# Side-chain changes in a minibinder for a bacterial thioesterase

The starting design is a 65-residue minibinder that sits against a bacterial thioesterase through one strand and one helix. All structures and outcomes described here are model predictions, and none comes from an experiment.

Target sequence: MAHEYRLTVRGYELDSFGHVNNAVYFNYCEQARWEILRTRDLFDYFLKNRLILVVAEARIRYAREAKVFDELAVHTDMAREAPYLVFDHTIKNRDTGEVVARGTIKTLLVDHDRIPHDIPDFFLG

Starting binder sequence: GSSSEWREFQVEFPATDLSRYSRKAYEALSRFANNFFPGGELETVIRFRFVGDRVILTFRIRRLR

Structure prediction before any mutation:
Amino acid sequence: MAHEYRLTVRGYELDSFGHVNNAVYFNYCEQARWEILRTRDLFDYFLKNRLILVVAEARIRYAREAKVFDELAVHTDMAREAPYLVFDHTIKNRDTGEVVARGTIKTLLVDHDRIPHDIPDFFLG
Amino acid sequence: GSSSEWREFQVEFPATDLSRYSRKAYEALSRFANNFFPGGELETVIRFRFVGDRVILTFRIRRLR
């Protein structure tokens, strides 16, 4: 299911060259996933069942630099690729329409003992 | 074509808090990636492995054209 998370680049997200630090793009993707959990009311499910999503693999292609005050959008699609819940993120500059970065994050739903659980169908809509 | 070869490195740290291990991974990436690949188009892959009470992170980074 498609989701959009909008943000404005903050000053402390920059490297010494005045562009968004490469690792920060992973943080943008992570916050986009948090917004999905909130919007889909999934966070209560995690708390009730004592579950978390852990990242097994994170891949990002950085295509273009972003700078302070750029207006970005993270577009996210979720899919099941058993045993993973996979998030596909596209980060765009909202003013230019250009892709800044693309990420694919493979996650597992685990309990406190790190035992993987099946991804419930209602996560996907 | 670009001679985009993967550069790989590993770090490990205690898996004492599952909710925070991804933040530690991103901090490590920030330190190492900026030192090796300032600017430009990049592809970064991080794999997370749990071995006992440790998390082992494998970072693979390459420049794209």
């Amino acid at each position: 299911m498609a989701h959009e998370y909008r943000l404005t680049v903050r000053g402390y997200e920059l490297d010494s060259f005045g562009h968004v630090n490469n690792a920060v793009y992973f943080n943008y993707c992570e916050q986009a996933r948090w917004e999905i959990l909130r919007t889909r009311d999934l966070f209560d499910y995690f708390l009730k069942n004592r579950l978390i999503l852990v990242v097994a693999e994170a891949r990002i292609r950085y295509a273009r630099e972003a700078k302070v005050f750029d207006e970005l959008a993270v577009h996210t699609d979720m899919a099941r690729e058993a045993p993973y819940l996979v998030f596909d993120h596209t980060i765009k500059n909202r003013d230019t329409g250009e892709v800044v970065a693309r990420g694919t994050i493979k996650t597992l739903l685990v309990d406190h003992d790190r035992i993987p659980h099946d991804i419930p169908d209602f996560f996907l809509g | 074509g670009s001679s985009s070869e993967w550069r790989e490195f590993q770090v490990e740290f205690p898996a004492t808090d599952l909710s925070r291990y991804s933040r530690k991974a991103y901090e490590a990436l920030s330190r190492f990636a900026n030192n090796f690949f300032p600017g430009g188009e990049l592809e970064t892959v991080i794999r997370f492995r749990f071995v006992g009470d440790r998390v082992i992170l494998t970072f693979r980074i390459r420049r794209l054209r």

The binder's second strand pairs with a target strand, with Leu42, Thr44, Ile46 and Phe48 making backbone hydrogen bonds to target Tyr62, Ile60, Ala58 and Ala56, respectively. On the binder's helix, Tyr26 and Leu29 rest against target Phe26, and Tyr21 meets target Val54. Each variant is made from the best design so far, called the working design, and compared with it.

## 1. T44V

T44V is superior by the score and becomes the working design. In the binder's pairing strand, Thr44 lies against target Phe26, whereas Val44 contacts target Tyr62. Both hydrogen-bond to the backbone of target Ile60. Replacing a hydroxyl with a methyl preserves the branched shape and probably suits these aromatic surroundings.

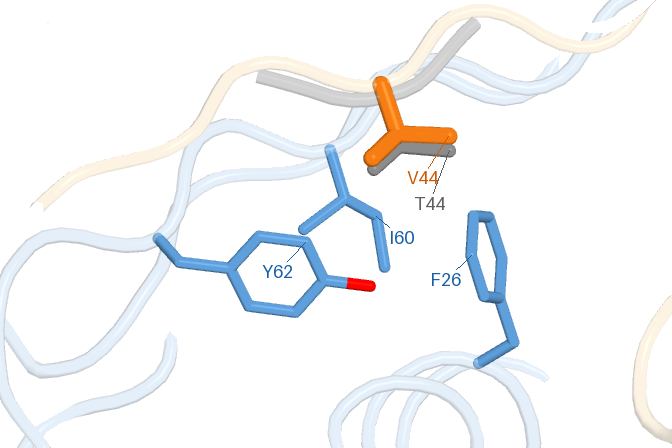
Close-up of T44V with target Phe26, Ile60 and Tyr62, showing the old side chain in gray, the new one in orange and target residues in blue. Here and below, any dashes link polar atoms that lie close in one sampled model; the discussion ignores those that don't recur across predictions.

## 2. V45L

V45L is inferior by the score and is dropped. Binder Val45, also in the pairing strand, spans target Glu57 and Arg59, but leucine reaches only Arg59. Binder Arg47 also loses its packing against Glu57, though it moves clear of the like-charged Arg59. Leucine lacks valine's β-branch, which may make it a poorer fit on this strand.

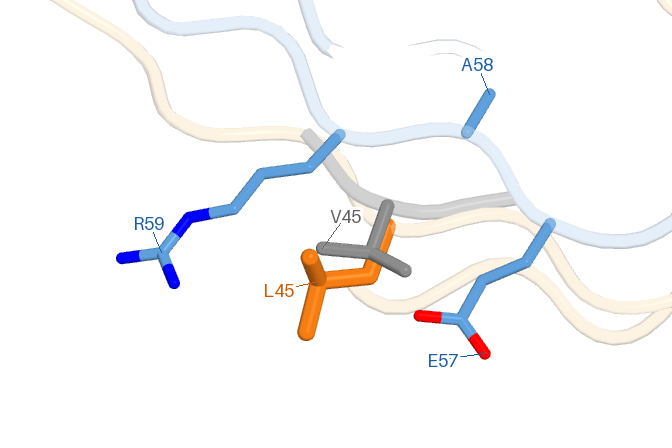
V45L beside target Glu57, Ala58 and Arg59.

## 3. P38S + L42A

With P38S + L42A the design is superior by the score, and both changes are kept. In the binder's loop, Pro38 has no steady target contact, while serine grazes target Glu65. Binder Ala42 retains the backbone bond to target Tyr62 but gives up leucine's side-chain contact with it, and binder Asn35 now meets target Phe17. A more flexible loop or reduced bulk could help, but the two effects cannot be separated.

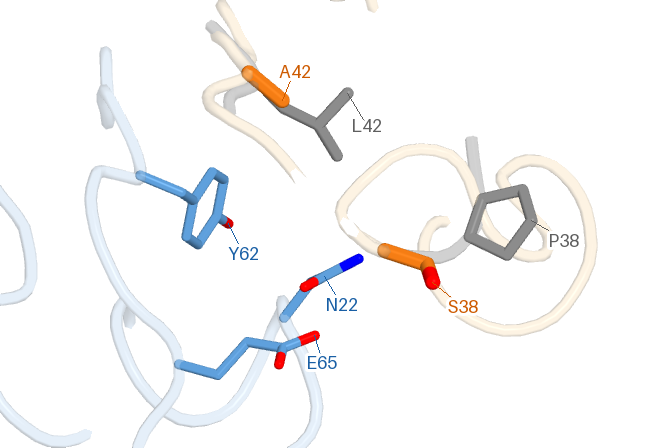
P38S + L42A with target Asn22, Tyr62 and Glu65.

## 4. V45I

V45I leaves the score about level, so valine stays. Unlike leucine, isoleucine at this binder position retains contact with both target Glu57 and Arg59, consistent with a preference for β-branching. A new hydrogen bond from the backbone of binder Ala33 to target Asn22 brings no evident advantage.

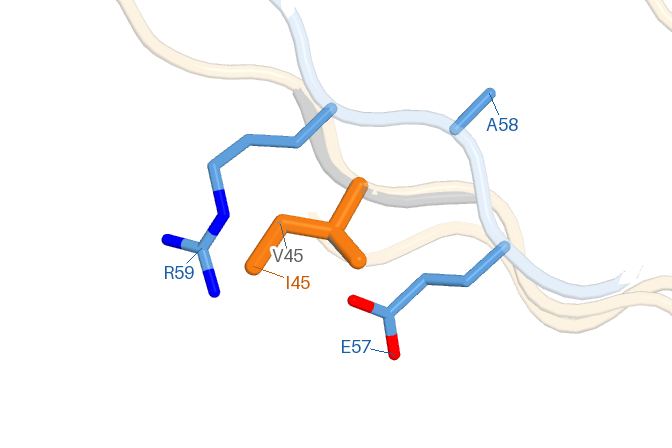
V45I next to target Glu57, Ala58 and Arg59.

## 5. Y26A

By the score, Y26A is inferior, and it is discarded. In the working design, this tyrosine on the binder's helix leans on target Ala23, while alanine only brushes target Ala23 and Asn27. Binder Ser30 loses its hydrogen bond to target Asn21, and binder Val45 parts from target Glu57. Despite gains elsewhere, removing the ring probably leaves the helix less well seated.

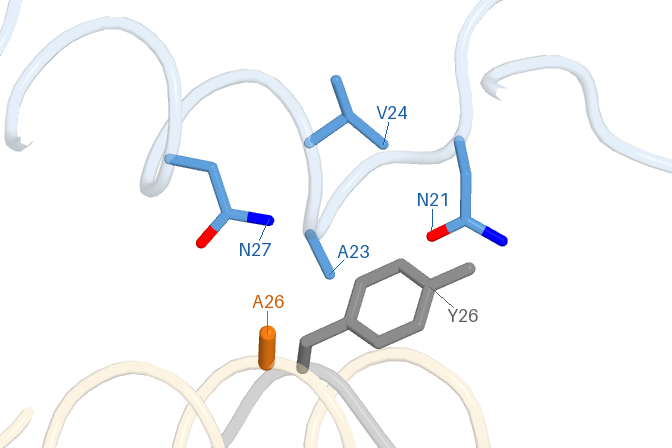
Y26A with target Asn21, Ala23, Val24 and Asn27.

## 6. L64D

L64D gives a design that is inferior by the score, so leucine remains. Near the binder's C-terminus, Leu64 lies along target Arg61. Aspartate could in principle pair with that arginine, yet it makes no steady contact, and binder Leu18 also leaves target Ile52. Nonpolar contact with the arginine's long side chain appears more useful here than an opposite charge.

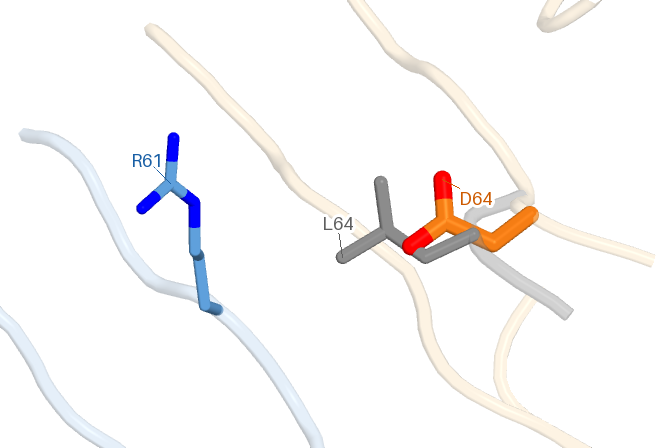
L64D near target Arg61.

## 7. F50Y

F50Y scores much like the working design and is not adopted. At the far end of the binder's pairing strand, Phe50 rests on target Arg114. Tyrosine instead hydrogen-bonds to the backbone of target Val55, apparently an even trade.

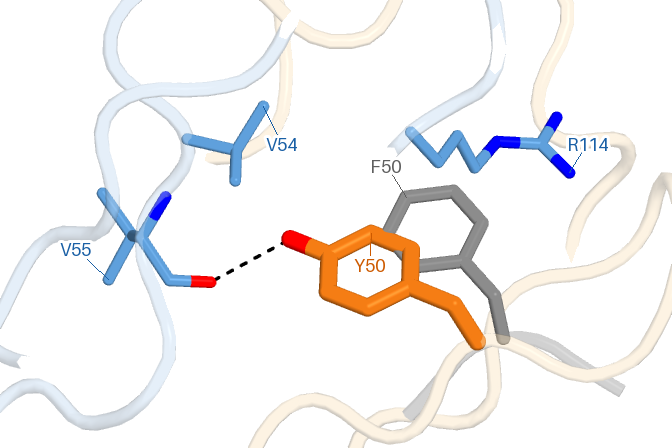
F50Y with target Val54, Val55 and Arg114.

## 8. A42I + V44K

A42I + V44K is far inferior by the score and is rejected. Binder Ala42 and Val44 pair with the backbone of target Tyr62 and Ile60, but the variant cannot be placed on the target with confidence, so its contacts are unknown. A charged lysine in valine's aromatic surroundings is a plausible cause. The bulkier isoleucine may also contribute, as neither change is tested alone.

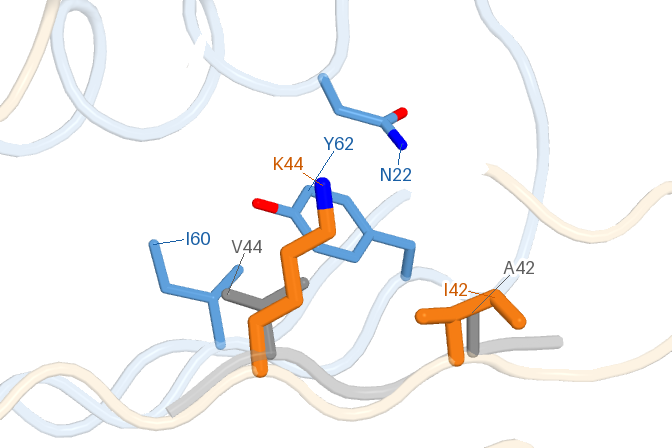
A42I + V44K with target Asn22, Ile60 and Tyr62.

## 9. S22E

The S22E variant is superior by the score and is carried forward. On the binder's helix, Ser22 makes only marginal contact with target Glu30. The longer glutamate forms a salt bridge with target Arg33 and lies against target Glu30 and Val55, while binder Tyr21 engages target Val54 and the Val55 backbone. These gains seem to outweigh placing a negative charge near Glu30.

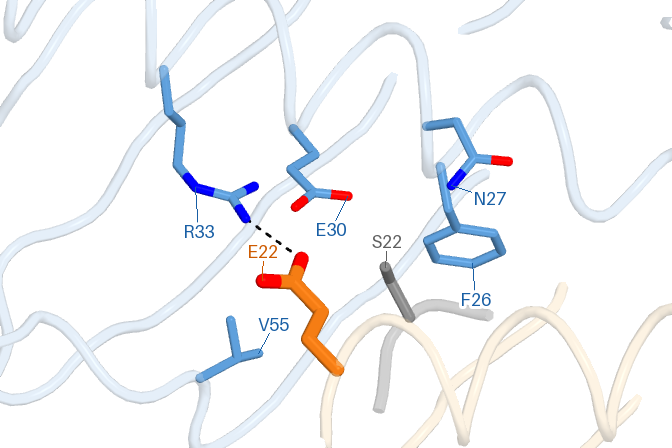
S22E among target Phe26, Asn27, Glu30, Arg33 and Val55.

## 10. V45I

V45I, now made alongside binder Glu22, makes no appreciable difference to the score and is set aside. Isoleucine covers target Glu57 and Arg59 just as valine does, so its extra carbon seems to add little.

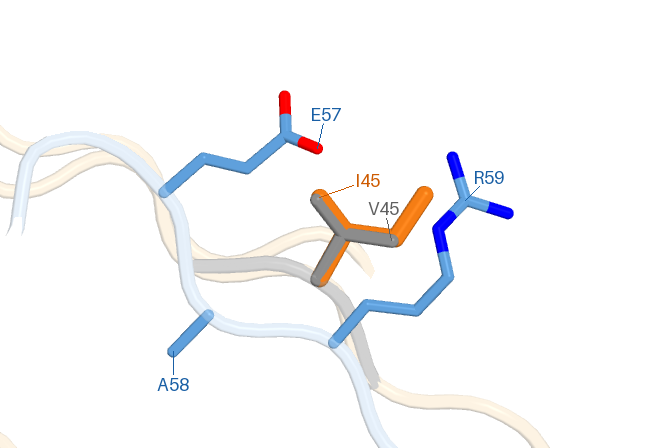
V45I with target Glu57, Ala58 and Arg59.

## 11. F37D + L64I

For F37D + L64I the score is essentially unchanged, and neither change is kept. At the end of the binder's helix, Phe37 contacts target Asn22, Tyr62, Arg64 and Glu65, whereas aspartate meets Phe17. Binder Phe36 loses its contacts, but binder Asn34 gains hydrogen bonds to target Ser16, which may compensate. Binder Ile64 preserves the nonpolar contact with target Arg61.

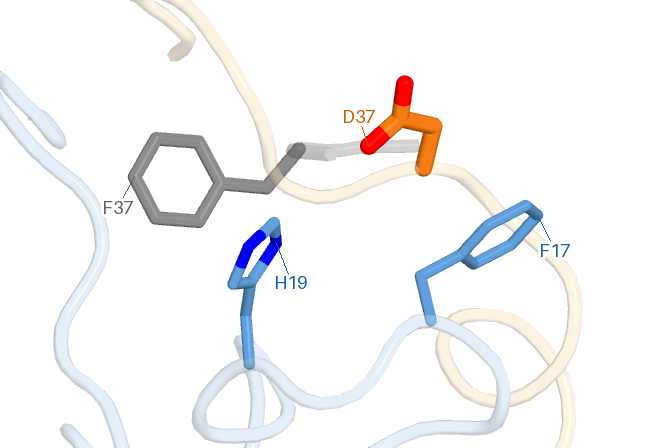
F37D near target Phe17 and His19, with the old binder overlaid on the new pose.

## 12. N35D

N35D ties approximately with the working design by the score and is not retained. Asparagine and aspartate at this position on the binder's helix both touch target Phe17. Their shapes are similar, and the added charge finds no partner.

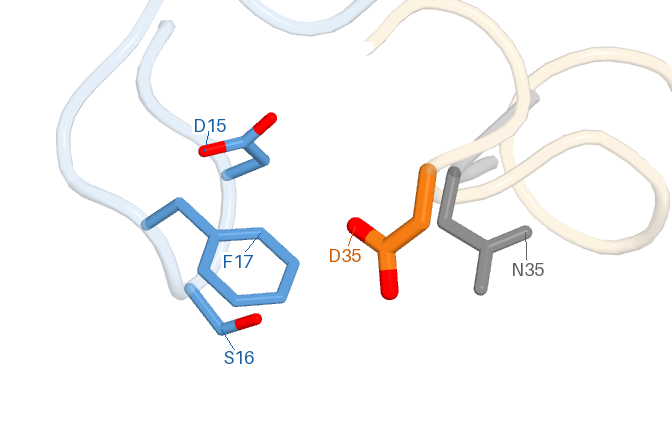
N35D beside target Asp15, Ser16 and Phe17.

## 13. F36Q

The score holds roughly steady with F36Q, and phenylalanine stays. Binder Phe36 sits against target Asn22 and Tyr62, while glutamine just skims Asn22. Its neighbor Phe37 also loses contact with target Asn22, Arg64 and Glu65. That these losses cost so little suggests the aromatic contacts at this helix end are dispensable.

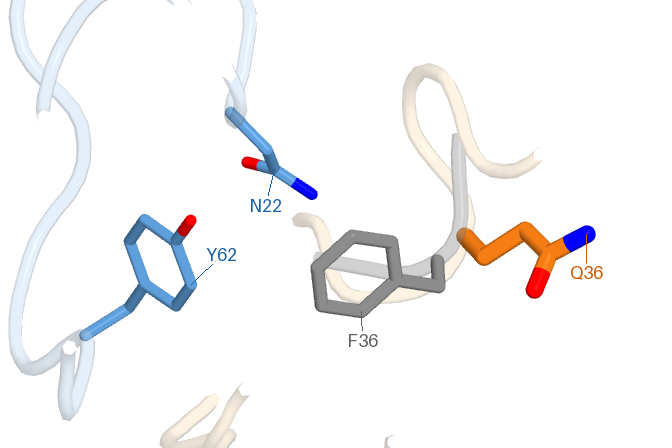
F36Q with target Asn22 and Tyr62.

## 14. E41M + R47N

E41M + R47N is comparable by the score and is not carried forward. In the binder's loop, methionine touches target Ala63 as glutamate does. On the binder's strand, Asn47 replaces arginine's salt bridge to target Glu57 with a hydrogen bond and removes a positive charge near target Arg59. Binder Glu43 gains a salt bridge to target Arg61, while binder Phe50 leaves target Arg114. Gains and losses may simply cancel.

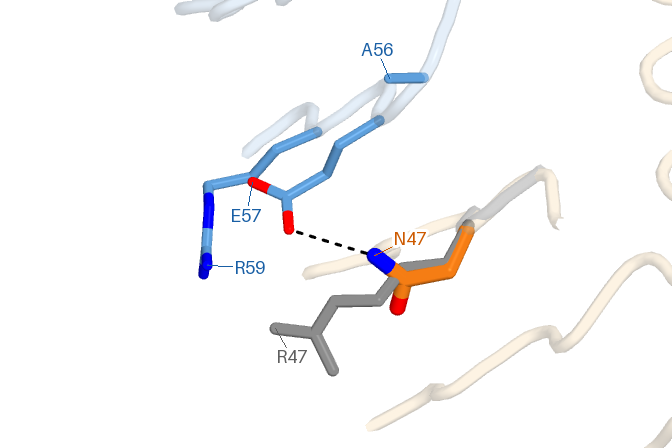
R47N with target Ala56, Glu57 and Arg59.

## 15. E22V + F48I

The pair E22V + F48I is far inferior by the score, and the working design stands. Binder Val22 still touches target Val55 but loses the Arg33 salt bridge and the Glu30 contact. On the binder's strand, Ile48 keeps phenylalanine's contacts with target Val55 and Ala56, including the backbone bond. The lost salt bridge is a likely factor, given the S22E result, although the smaller side chain at position 48 may share responsibility.

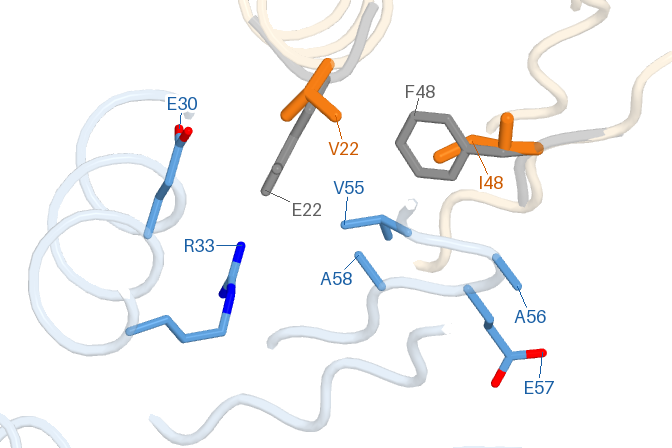
E22V + F48I with target Glu30, Arg33, Val55 and Ala56.

## 16. G1S + F37L

G1S + F37L is superior by the score, and both changes enter the working design. Binder position 1 has no steady target contact as either residue. Binder Leu37 keeps only target Asn22 among phenylalanine's partners, and binder Phe36 loses its contacts. Meanwhile, binder Asn34 hydrogen-bonds to target Asp15 and meets Asn21, and binder Leu18 reaches target Val54. The smaller leucine may let the helix settle differently, though its effect is not isolated from G1S.

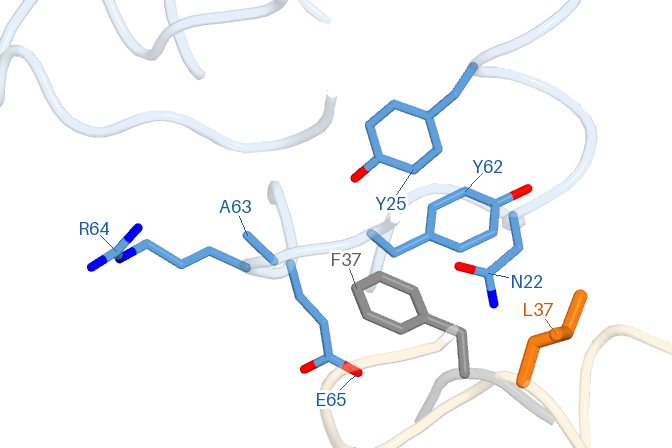
F37L with target Asn22, Tyr62, Arg64 and Glu65.

## 17. N35D + I56V

With N35D + I56V the score is about the same, so neither is adopted. Binder position 35 makes only glancing contact with target Phe17 in either form. Position 56, in the binder's third strand, has no steady target contact before or after, which fits the lack of effect.

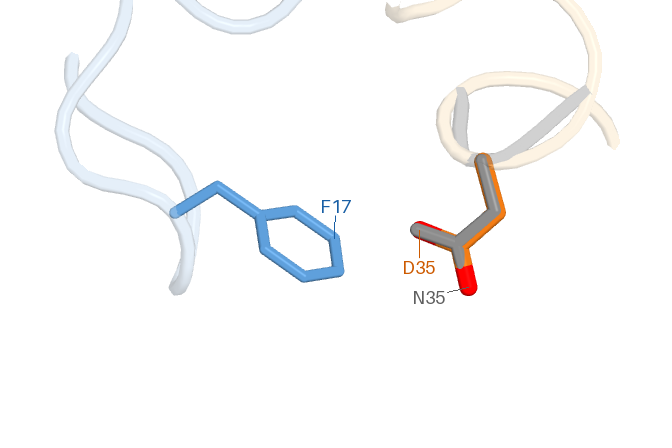
N35D next to target Phe17.

## Final design

The best design overall comes from variant 16 and carries G1S + S22E + F37L + P38S + L42A + T44V. It is far superior to the start by the score, and its interface is predicted with confidence.

Final binder sequence: SSSSEWREFQVEFPATDLSRYERKAYEALSRFANNFLSGGEAEVVIRFRFVGDRVILTFRIRRLR

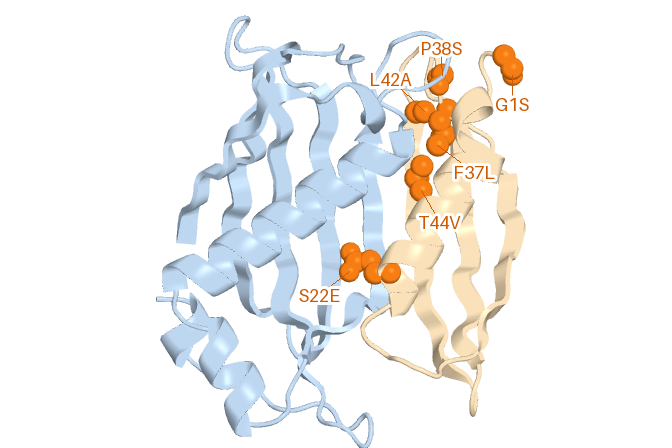
The whole final complex, with the target in pale blue, the binder in pale orange and side chains that differ from the start as orange spheres.

## What the target favors

The predictions favor a binder strand that pairs through positions 42, 44, 46 and 48 with the target's backbone from Tyr62 to Ala56. The preferred side chains are valine at binder position 44, between target Phe26 and Tyr62, and β-branched valine or isoleucine at 45. Binder position 64 suits a nonpolar residue against target Arg61.

On the binder's helix, the predictions favor glutamate at 22 to reach target Arg33 and a large side chain such as tyrosine at 26, which joins Leu29 in covering target Phe26. Leu37, Ser38 and Ala42 belong to the best design, although each entered as part of a pair. Binder positions 35, 36 and 50 tolerate the alternatives tried.

The predictions argue against leucine at binder position 45, alanine at 26 and aspartate at 64, and most strongly against the combinations A42I + V44K and E22V + F48I.